User: The target is a BFD-like [2Fe-2S]-binding domain-containing protein from Planctomycetota.

Target sequence: MKPDDNLCLCFHVSRRKVEQFIRVEQPRRASELSQCFGAGTGCGWCRPFLQRLFDSSQPDSESLPEPERYQSDRQDYRQQQSGER

Starting antibody Fv, with heavy (H:) and light (L:) chains each numbered sequentially: VH: DVQLQESGPSLVKPSQTLSLTCSVTGDSVTSNLWSWIRKFPGNRLEYMGYVEADGETDYNPSLKSRISITRDTSKNQYYLDLNSVTTEDTATYYCANGSGSYWGQGTLVTVSA VL: DIVLTQSPATLSVTPGNSVSLSCRASQSIDSYLHWYQQKSHESPRLLIKAAYTLVSGIPSRFSGSGSGTDFTLSINSVETEDFGMYFCQQNYSPPRTFGGGTKLEIK

A model of the two together, with the target as the first chain:
Amino acid sequence: MKPDDNLCLCFHVSRRKVEQFIRVEQPRRASELSQCFGAGTGCGWCRPFLQRLFDSSQPDSESLPEPERYQSDRQDYRQQQSGER
Amino acid sequence: DVQLQESGPSLVKPSQTLSLTCSVTGDSVTSNLWSWIRKFPGNRLEYMGYVEADGETDYNPSLKSRISITRDTSKNQYYLDLNSVTTEDTATYYCANGSGSYWGQGTLVTVSA
Amino acid sequence: DIVLTQSPATLSVTPGNSVSLSCRASQSIDSYLHWYQQKSHESPRLLIKAAYTLVSGIPSRFSGSGSGTDFTLSINSVETEDFGMYFCQQNYSPPRTFGGGTKLEIK
């Protein structure tokens, strides 16, 4: 996942915006990343990845999935949440 | 500065479709999560649903057979359609952004014969 | 659905006194809990985001605390402009839900 790829697909919040928020605002909990344009407050898929960036000493070096895999896995997650299965 | 404005009819007959428009300025309907909320008589708020930046929707299960939220990116508007209304759908309807930082002024819709 | 239970339903207070409003979630919502004020004939106004973060422009007499299931909105030295409805709202899991509200009124 490159810096300009969207980490939160619900709000189109890029990885770069989240990393910048972490650096500038120095949040005390990962849930404060919701203040970064609503990140993590849609379907909830991105929360584990927000937590990973929050916990990292070097968020820009974290290995996150490529956009196509990320989007595909999110669709599977949403299907499980909708109860259509 | 983000501004939201609801528009639509103030009176709808039972069994008809309630249709409202939210006009957005200062942000794009494709770059945020956009919501419809209503307030009933008696000060009860209900989160009706939202459309996400990628176009996906999520609807309150109590409404999912009757509700549709759509958008028009060229007009920078999003819409609420609520089918088969009854007098119980009488409420003030609000559009809002996903974080709740910006709200429209609200529009009262009365469902009456 | 995540149910938010607000108590008390009505809170009567003399201006200058302090109050606390409760919101309890039916399951853990971490800190994805937000507080709104709604005065008569106005749209809801976001006061506190993410349980404890004061929104820019909101007076510092407002504060929020809690995480998980139990949340509190505190108003130190209530002013006459503070009377109205207060709602908590969660955006942890769809559908997003509001609490039933607390009416803050003059004693």

Model: All structures and binding changes here come from computational prediction, and none is an experimental observation.

User: What does L:Y92V, in CDR-L3, do?

Model: Computed binding goes down. L:Tyr92 rests against the target's Arg47 and hydrogen-bonds to it through its backbone. The valine variant has no reliable pose, so the cause is uncertain, though a side chain branching so near the backbone may fit poorly. The starting design remains the incumbent.

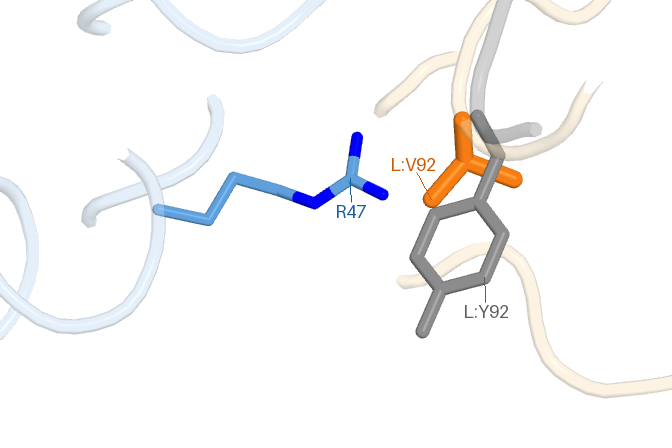
L:Y92V beside target Arg47, with the old side chain gray, the new one orange and target residues blue. Only one of the repeated predictions is pictured each time, with dashes for its possible hydrogen bonds; the text counts only contacts that most of the models share.

User: And L:Y32D, in CDR-L1?

Model: The predicted loss is large, and the mutation is dropped. L:Tyr32 lies against the target's Ser31, Ser34, Thr41 and Arg47. A short, charged aspartate probably cannot cover that patch, but this variant's placement is too uncertain to tell.

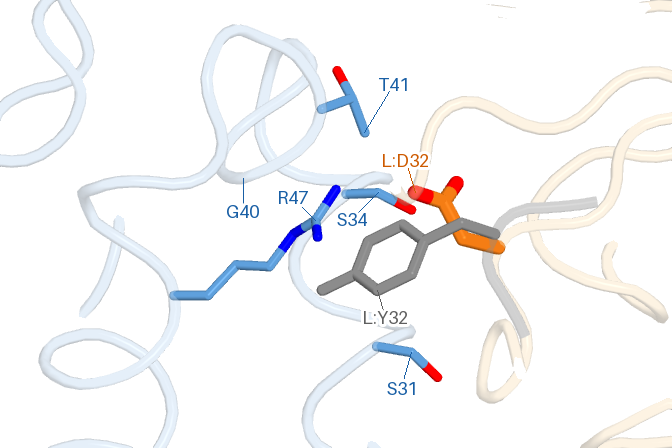
L:Y32D with target Ser31, Ser34, Thr41 and Arg47.

User: What about H:E52D, in CDR-H2?

Model: Predicted affinity is much higher, making this the incumbent. H:Glu52 touches target Cys10 and forms salt bridges with Arg74 and Arg78. Aspartate keeps Cys10 and Arg74 but gives up Arg78, while nearby H:Asp54 gains contact with target Leu9 and a hydrogen bond to His12. The shorter acid may let the loop sit more snugly.

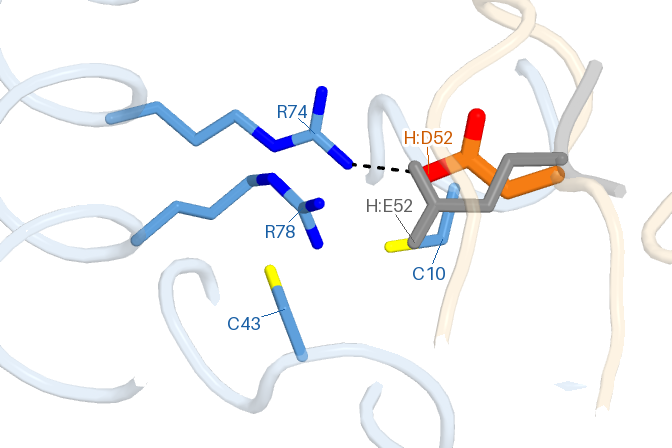
H:E52D with target Cys10, Arg74 and Arg78.

User: How does L:R96K, in CDR-L3, compare?

Model: Computed binding is essentially unchanged, so arginine stays. Lysine keeps the hydrogen bond to the backbone of target Thr41 but loses arginine's other bond to that residue, and H:Asp54 slips off Leu9. Neither loss seems costly.

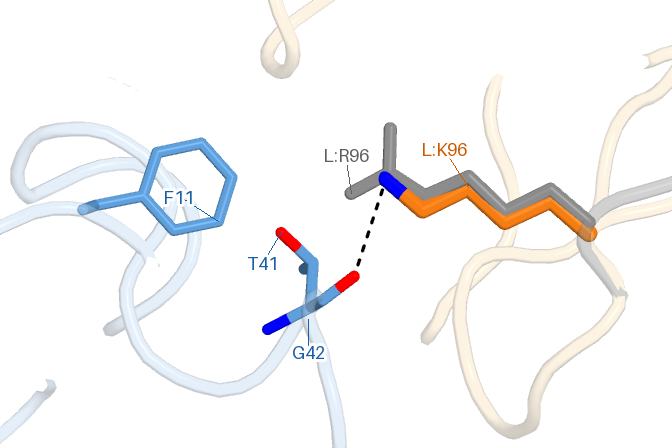
L:R96K with target Phe11, Thr41 and Gly42.

User: What if L:Y32L, L:Y52D and L:Y92M come together?

Model: Predicted affinity is about the same, and none is kept. L:Leu32 retains only the contact with target Ser31. In CDR-L2, L:Tyr52 lies along target Arg28, Arg29 and Glu32, hydrogen-bonding to Glu32; aspartate instead pairs with Arg28 but sits near Glu32's like charge. L:Met92 keeps just the backbone bond to Arg47. Elsewhere, L:Ser31 gains a hydrogen bond to target Ser31, and L:Asp30 loses its salt bridge with Arg29. These effects may offset one another, but they cannot be separated.

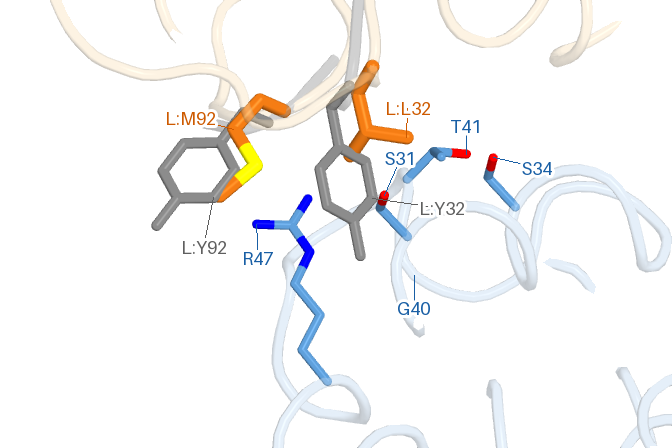
L:Y32L and L:Y92M with target Ser31, Thr41 and Arg47.

User: What happens with L:N91L, in CDR-L3?

Model: It is predicted to boost binding and joins the incumbent. Like asparagine, leucine sits against target Thr41, and it adds a backbone hydrogen bond to Arg47, while H:Asp54 loses touch with Leu9. A nonpolar side chain may suit threonine's methyl group better than an amide does.

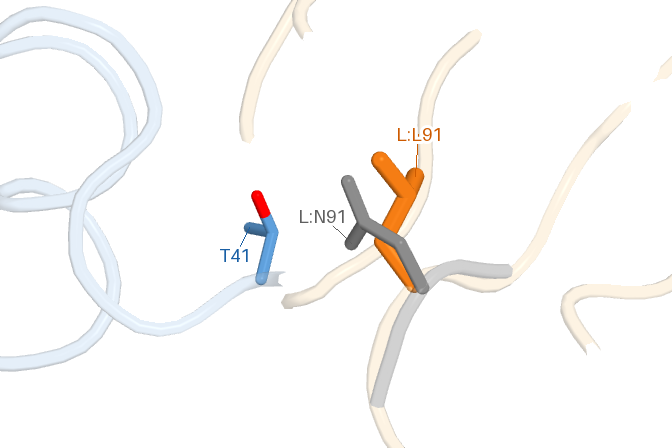
L:N91L with target Thr41.

User: And H:D52Q?

Model: Computed binding goes down sharply, so aspartate stays. Glutamine still touches target Cys10, but the salt bridge with Arg74 becomes a neutral hydrogen bond. Hydrogen bonds also vanish between H:Asp54 and His12, H:Glu56 and Gln75, and L:Asp30 and target Ser31. Taken with the glutamate result, this suggests that both shortness and negative charge matter.

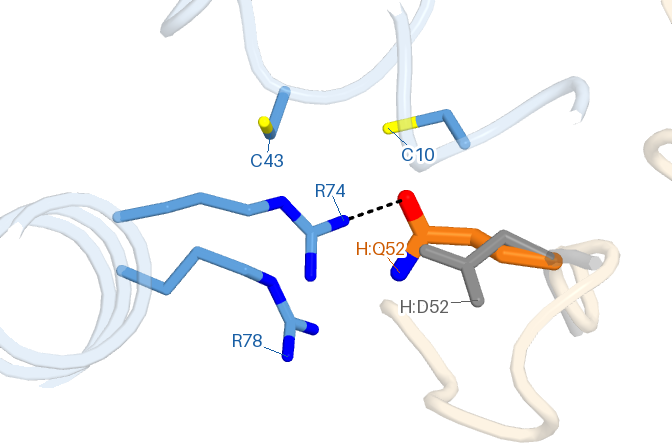
H:D52Q with target Cys10, Arg74 and Arg78.

User: What does L:Y32R do?

Model: Predicted affinity is far lower, and tyrosine is retained. Arginine reaches target Ser31 and Arg47 but leaves Ser34 and Thr41, and it brings a positive charge close to Arg47. L:Asp30 loses its bonds to target Arg29 and Ser31, although L:Ser67 gains one to Arg29. With both charges faring badly, this patch seems to prefer an uncharged partner.

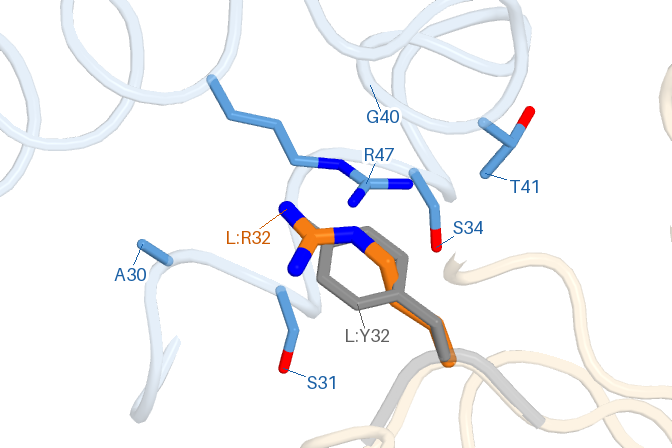
L:Y32R with target Ser31, Ser34, Thr41 and Arg47.

User: How about H:S99W, in CDR-H3?

Model: This is a predicted gain and becomes the incumbent. Serine only grazes target Phe11, whereas tryptophan spreads over Ser34, Gln35 and Gly38, probably filling unused space. L:Ser31 also shifts its hydrogen bond from target Arg29 to Ser31, and L:Ser67 bonds to Arg29.

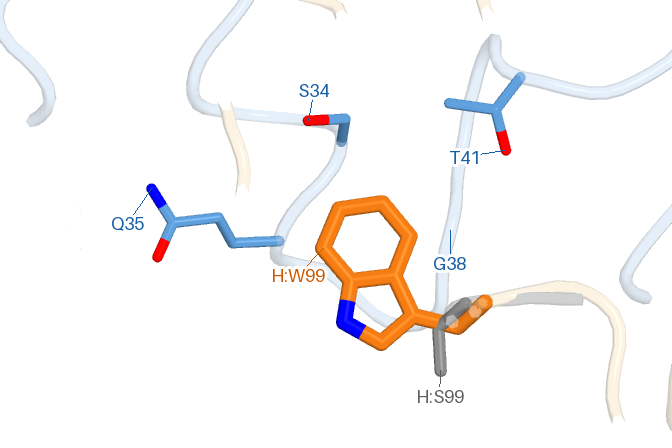
H:S99W with target Ser34, Gln35 and Gly38.

User: What does L:Y92D give?

Model: Computed binding holds about level, so the incumbent stands. Aspartate keeps the backbone bond to target Arg47 and replaces the ring contact with a salt bridge, while L:Leu91 picks up a backbone bond to Arg47. The charge pair may only repay the lost packing.

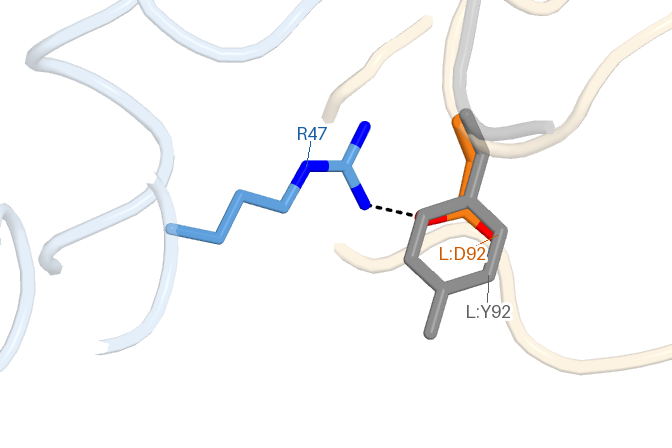
L:Y92D with target Arg47.

User: And L:Y92L?

Model: There is no appreciable predicted change, and tyrosine stays. Leucine preserves both the backbone bond and the packing against target Arg47. An aromatic ring therefore seems unnecessary, and valine's problem looks more like shape than hydrophobicity.

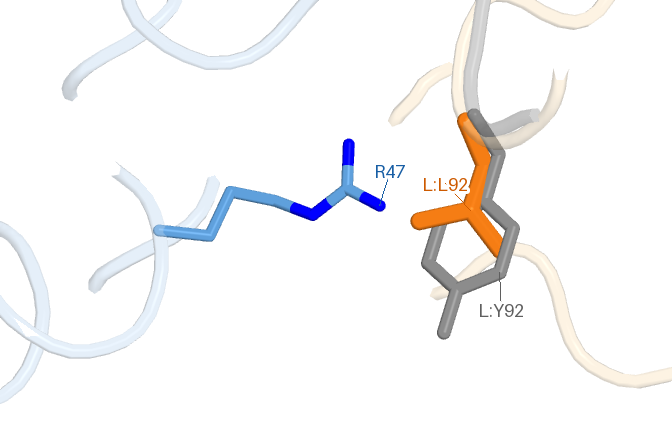
L:Y92L with target Arg47.

User: What about combining L:S31V, L:L33F and L:Y92D?

Model: Computed binding goes up, and all three enter the incumbent. In CDR-L1, L:Val31 trades serine's hydrogen bond to target Ser31 for packing against Arg29 and Ser31. Position L:33 makes no lasting target contact with either side chain. L:Asp92 forms its salt bridge with Arg47, and L:Pro94 loses a backbone bond to Arg85. Since L:Y92D alone is neutral, the CDR-L1 mutations probably contribute, but neither can be singled out.

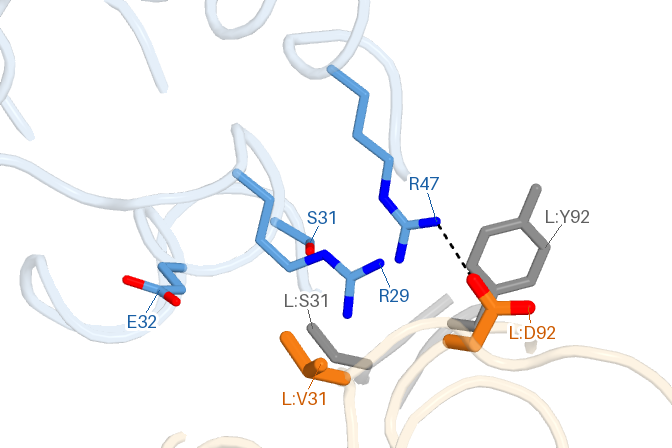
L:S31V and L:Y92D with target Arg29, Ser31 and Arg47.

User: How does H:E56Y, in CDR-H2, fare?

Model: Predicted affinity barely moves, so glutamate is kept. Tyrosine gives up the salt bridge with target Arg78, but still lies against it, still hydrogen-bonds to Gln75, and adds contact with Arg74. A ring against these arginines appears to be worth about as much as the charge pair.

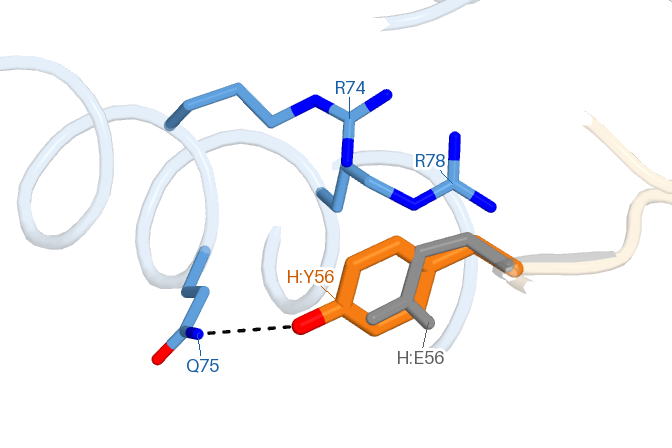
H:E56Y with target Arg74, Gln75 and Arg78.

User: What if L:D92Y restores the tyrosine?

Model: Computed binding is much the same, and aspartate remains. Ring packing replaces the salt bridge with target Arg47, and the backbone bond persists. This supports the inference that the triple variant's predicted gain comes from CDR-L1.

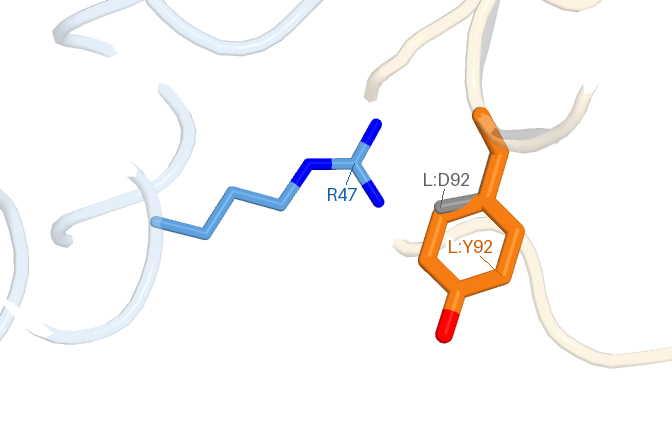
L:D92Y with target Arg47.

User: And L:R96K on this incumbent?

Model: Again there is neither a clear predicted gain nor a loss, so arginine stays. Lysine holds the bond to the backbone of target Thr41 and drops the other, which once more looks dispensable.

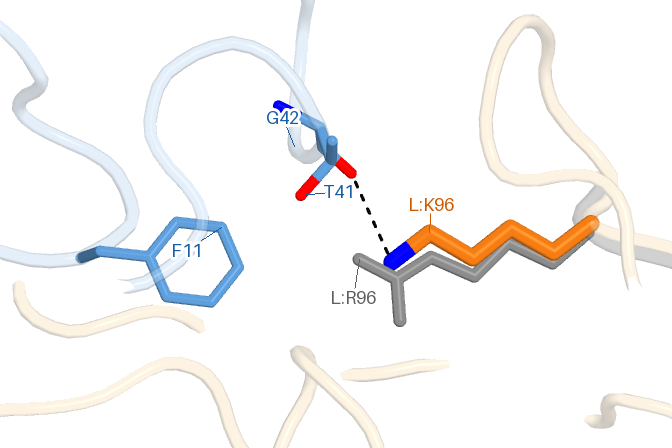
L:R96K with target Phe11, Thr41 and Gly42.

User: What does H:A53I, in CDR-H2, do?

Model: It is predicted to diminish binding greatly and is discarded. Like alanine, isoleucine makes a backbone-to-backbone hydrogen bond with target Cys10 and touches Phe11 and His12. H:Leu33 gains contact with Cys10 and H:Asp54 with His12, but H:Thr30 loses its backbone bond to His12. The contacts hardly explain so large a drop; the extra bulk may crowd this target loop.

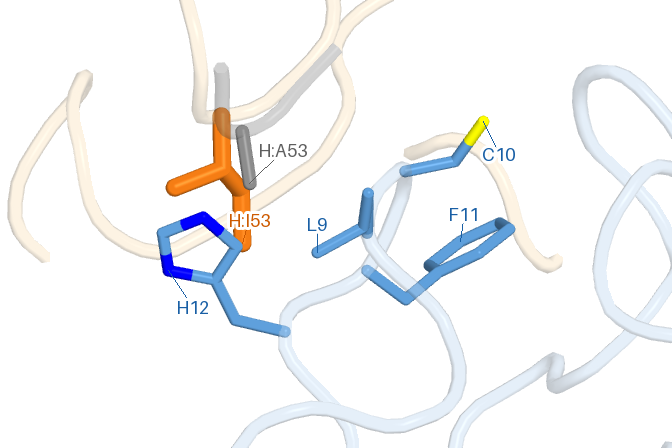
H:A53I with target Cys10, Phe11 and His12.

User: And H:D54G, next door?

Model: Predicted affinity stays roughly level, leaving the incumbent in place. Glycine loses the hydrogen bond to target His12 and the salt bridge with Arg74, and only brushes Leu9 and His12, while L:Pro94 gains contact with Arg85. The H:Asp54 side chain thus seems expendable, which casts doubt on its contacts as the reason for the predicted gain from H:E52D.

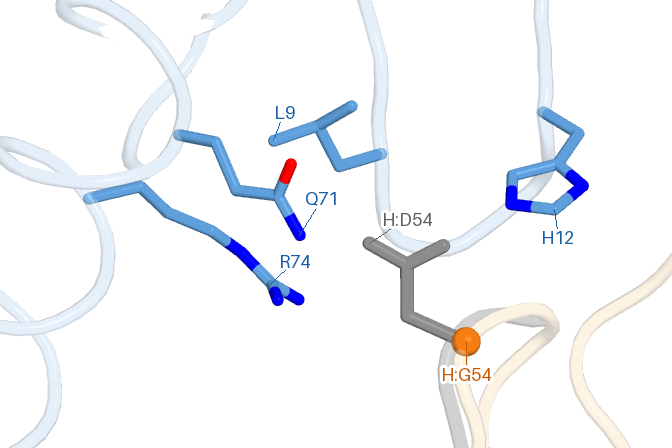
H:D54G with target Leu9, His12 and Arg74.

User: Which design is best overall?

Model: The incumbent carrying H:E52D, H:S99W, L:S31V, L:L33F, L:N91L and L:Y92D. Its predicted affinity is far higher than the starting design's, and its interface is modelled with confidence.

Final sequence: VH: DVQLQESGPSLVKPSQTLSLTCSVTGDSVTSNLWSWIRKFPGNRLEYMGYVDADGETDYNPSLKSRISITRDTSKNQYYLDLNSVTTEDTATYYCANGWGSYWGQGTLVTVSA VL: DIVLTQSPATLSVTPGNSVSLSCRASQSIDVYFHWYQQKSHESPRLLIKAAYTLVSGIPSRFSGSGSGTDFTLSINSVETEDFGMYFCQQLDSPPRTFGGGTKLEIK

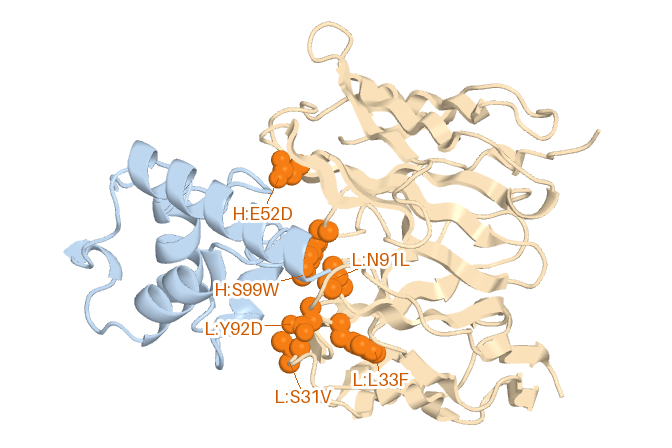
The whole final complex, with the target pale blue, the binder pale orange and side chains that differ from the start as orange spheres.

User: What does this target want from a binder?

Model: Where CDR-H2 meets the target's Cys10–His12 loop and Arg74, the predictions favor a short acid at H:52 and a small residue at H:53. Around target Ser31, Ser34, Gln35, Gly38 and Thr41, they favor broad uncharged surfaces: tyrosine at L:32, tryptophan at H:99 and leucine at L:91. L:Val31 and L:Phe33 are favored together, with their separate roles unresolved.

Other positions are more tolerant. L:92 accepts tyrosine, leucine or aspartate, each keeping the backbone bond to target Arg47. H:54 accepts glycine, H:56 tyrosine and L:96 lysine, so a salt bridge or hydrogen bond need not add predicted affinity. The predictions argue against either charge at L:32, a longer or neutral replacement for H:Asp52, isoleucine's bulk at H:53 and, less certainly, valine at L:92.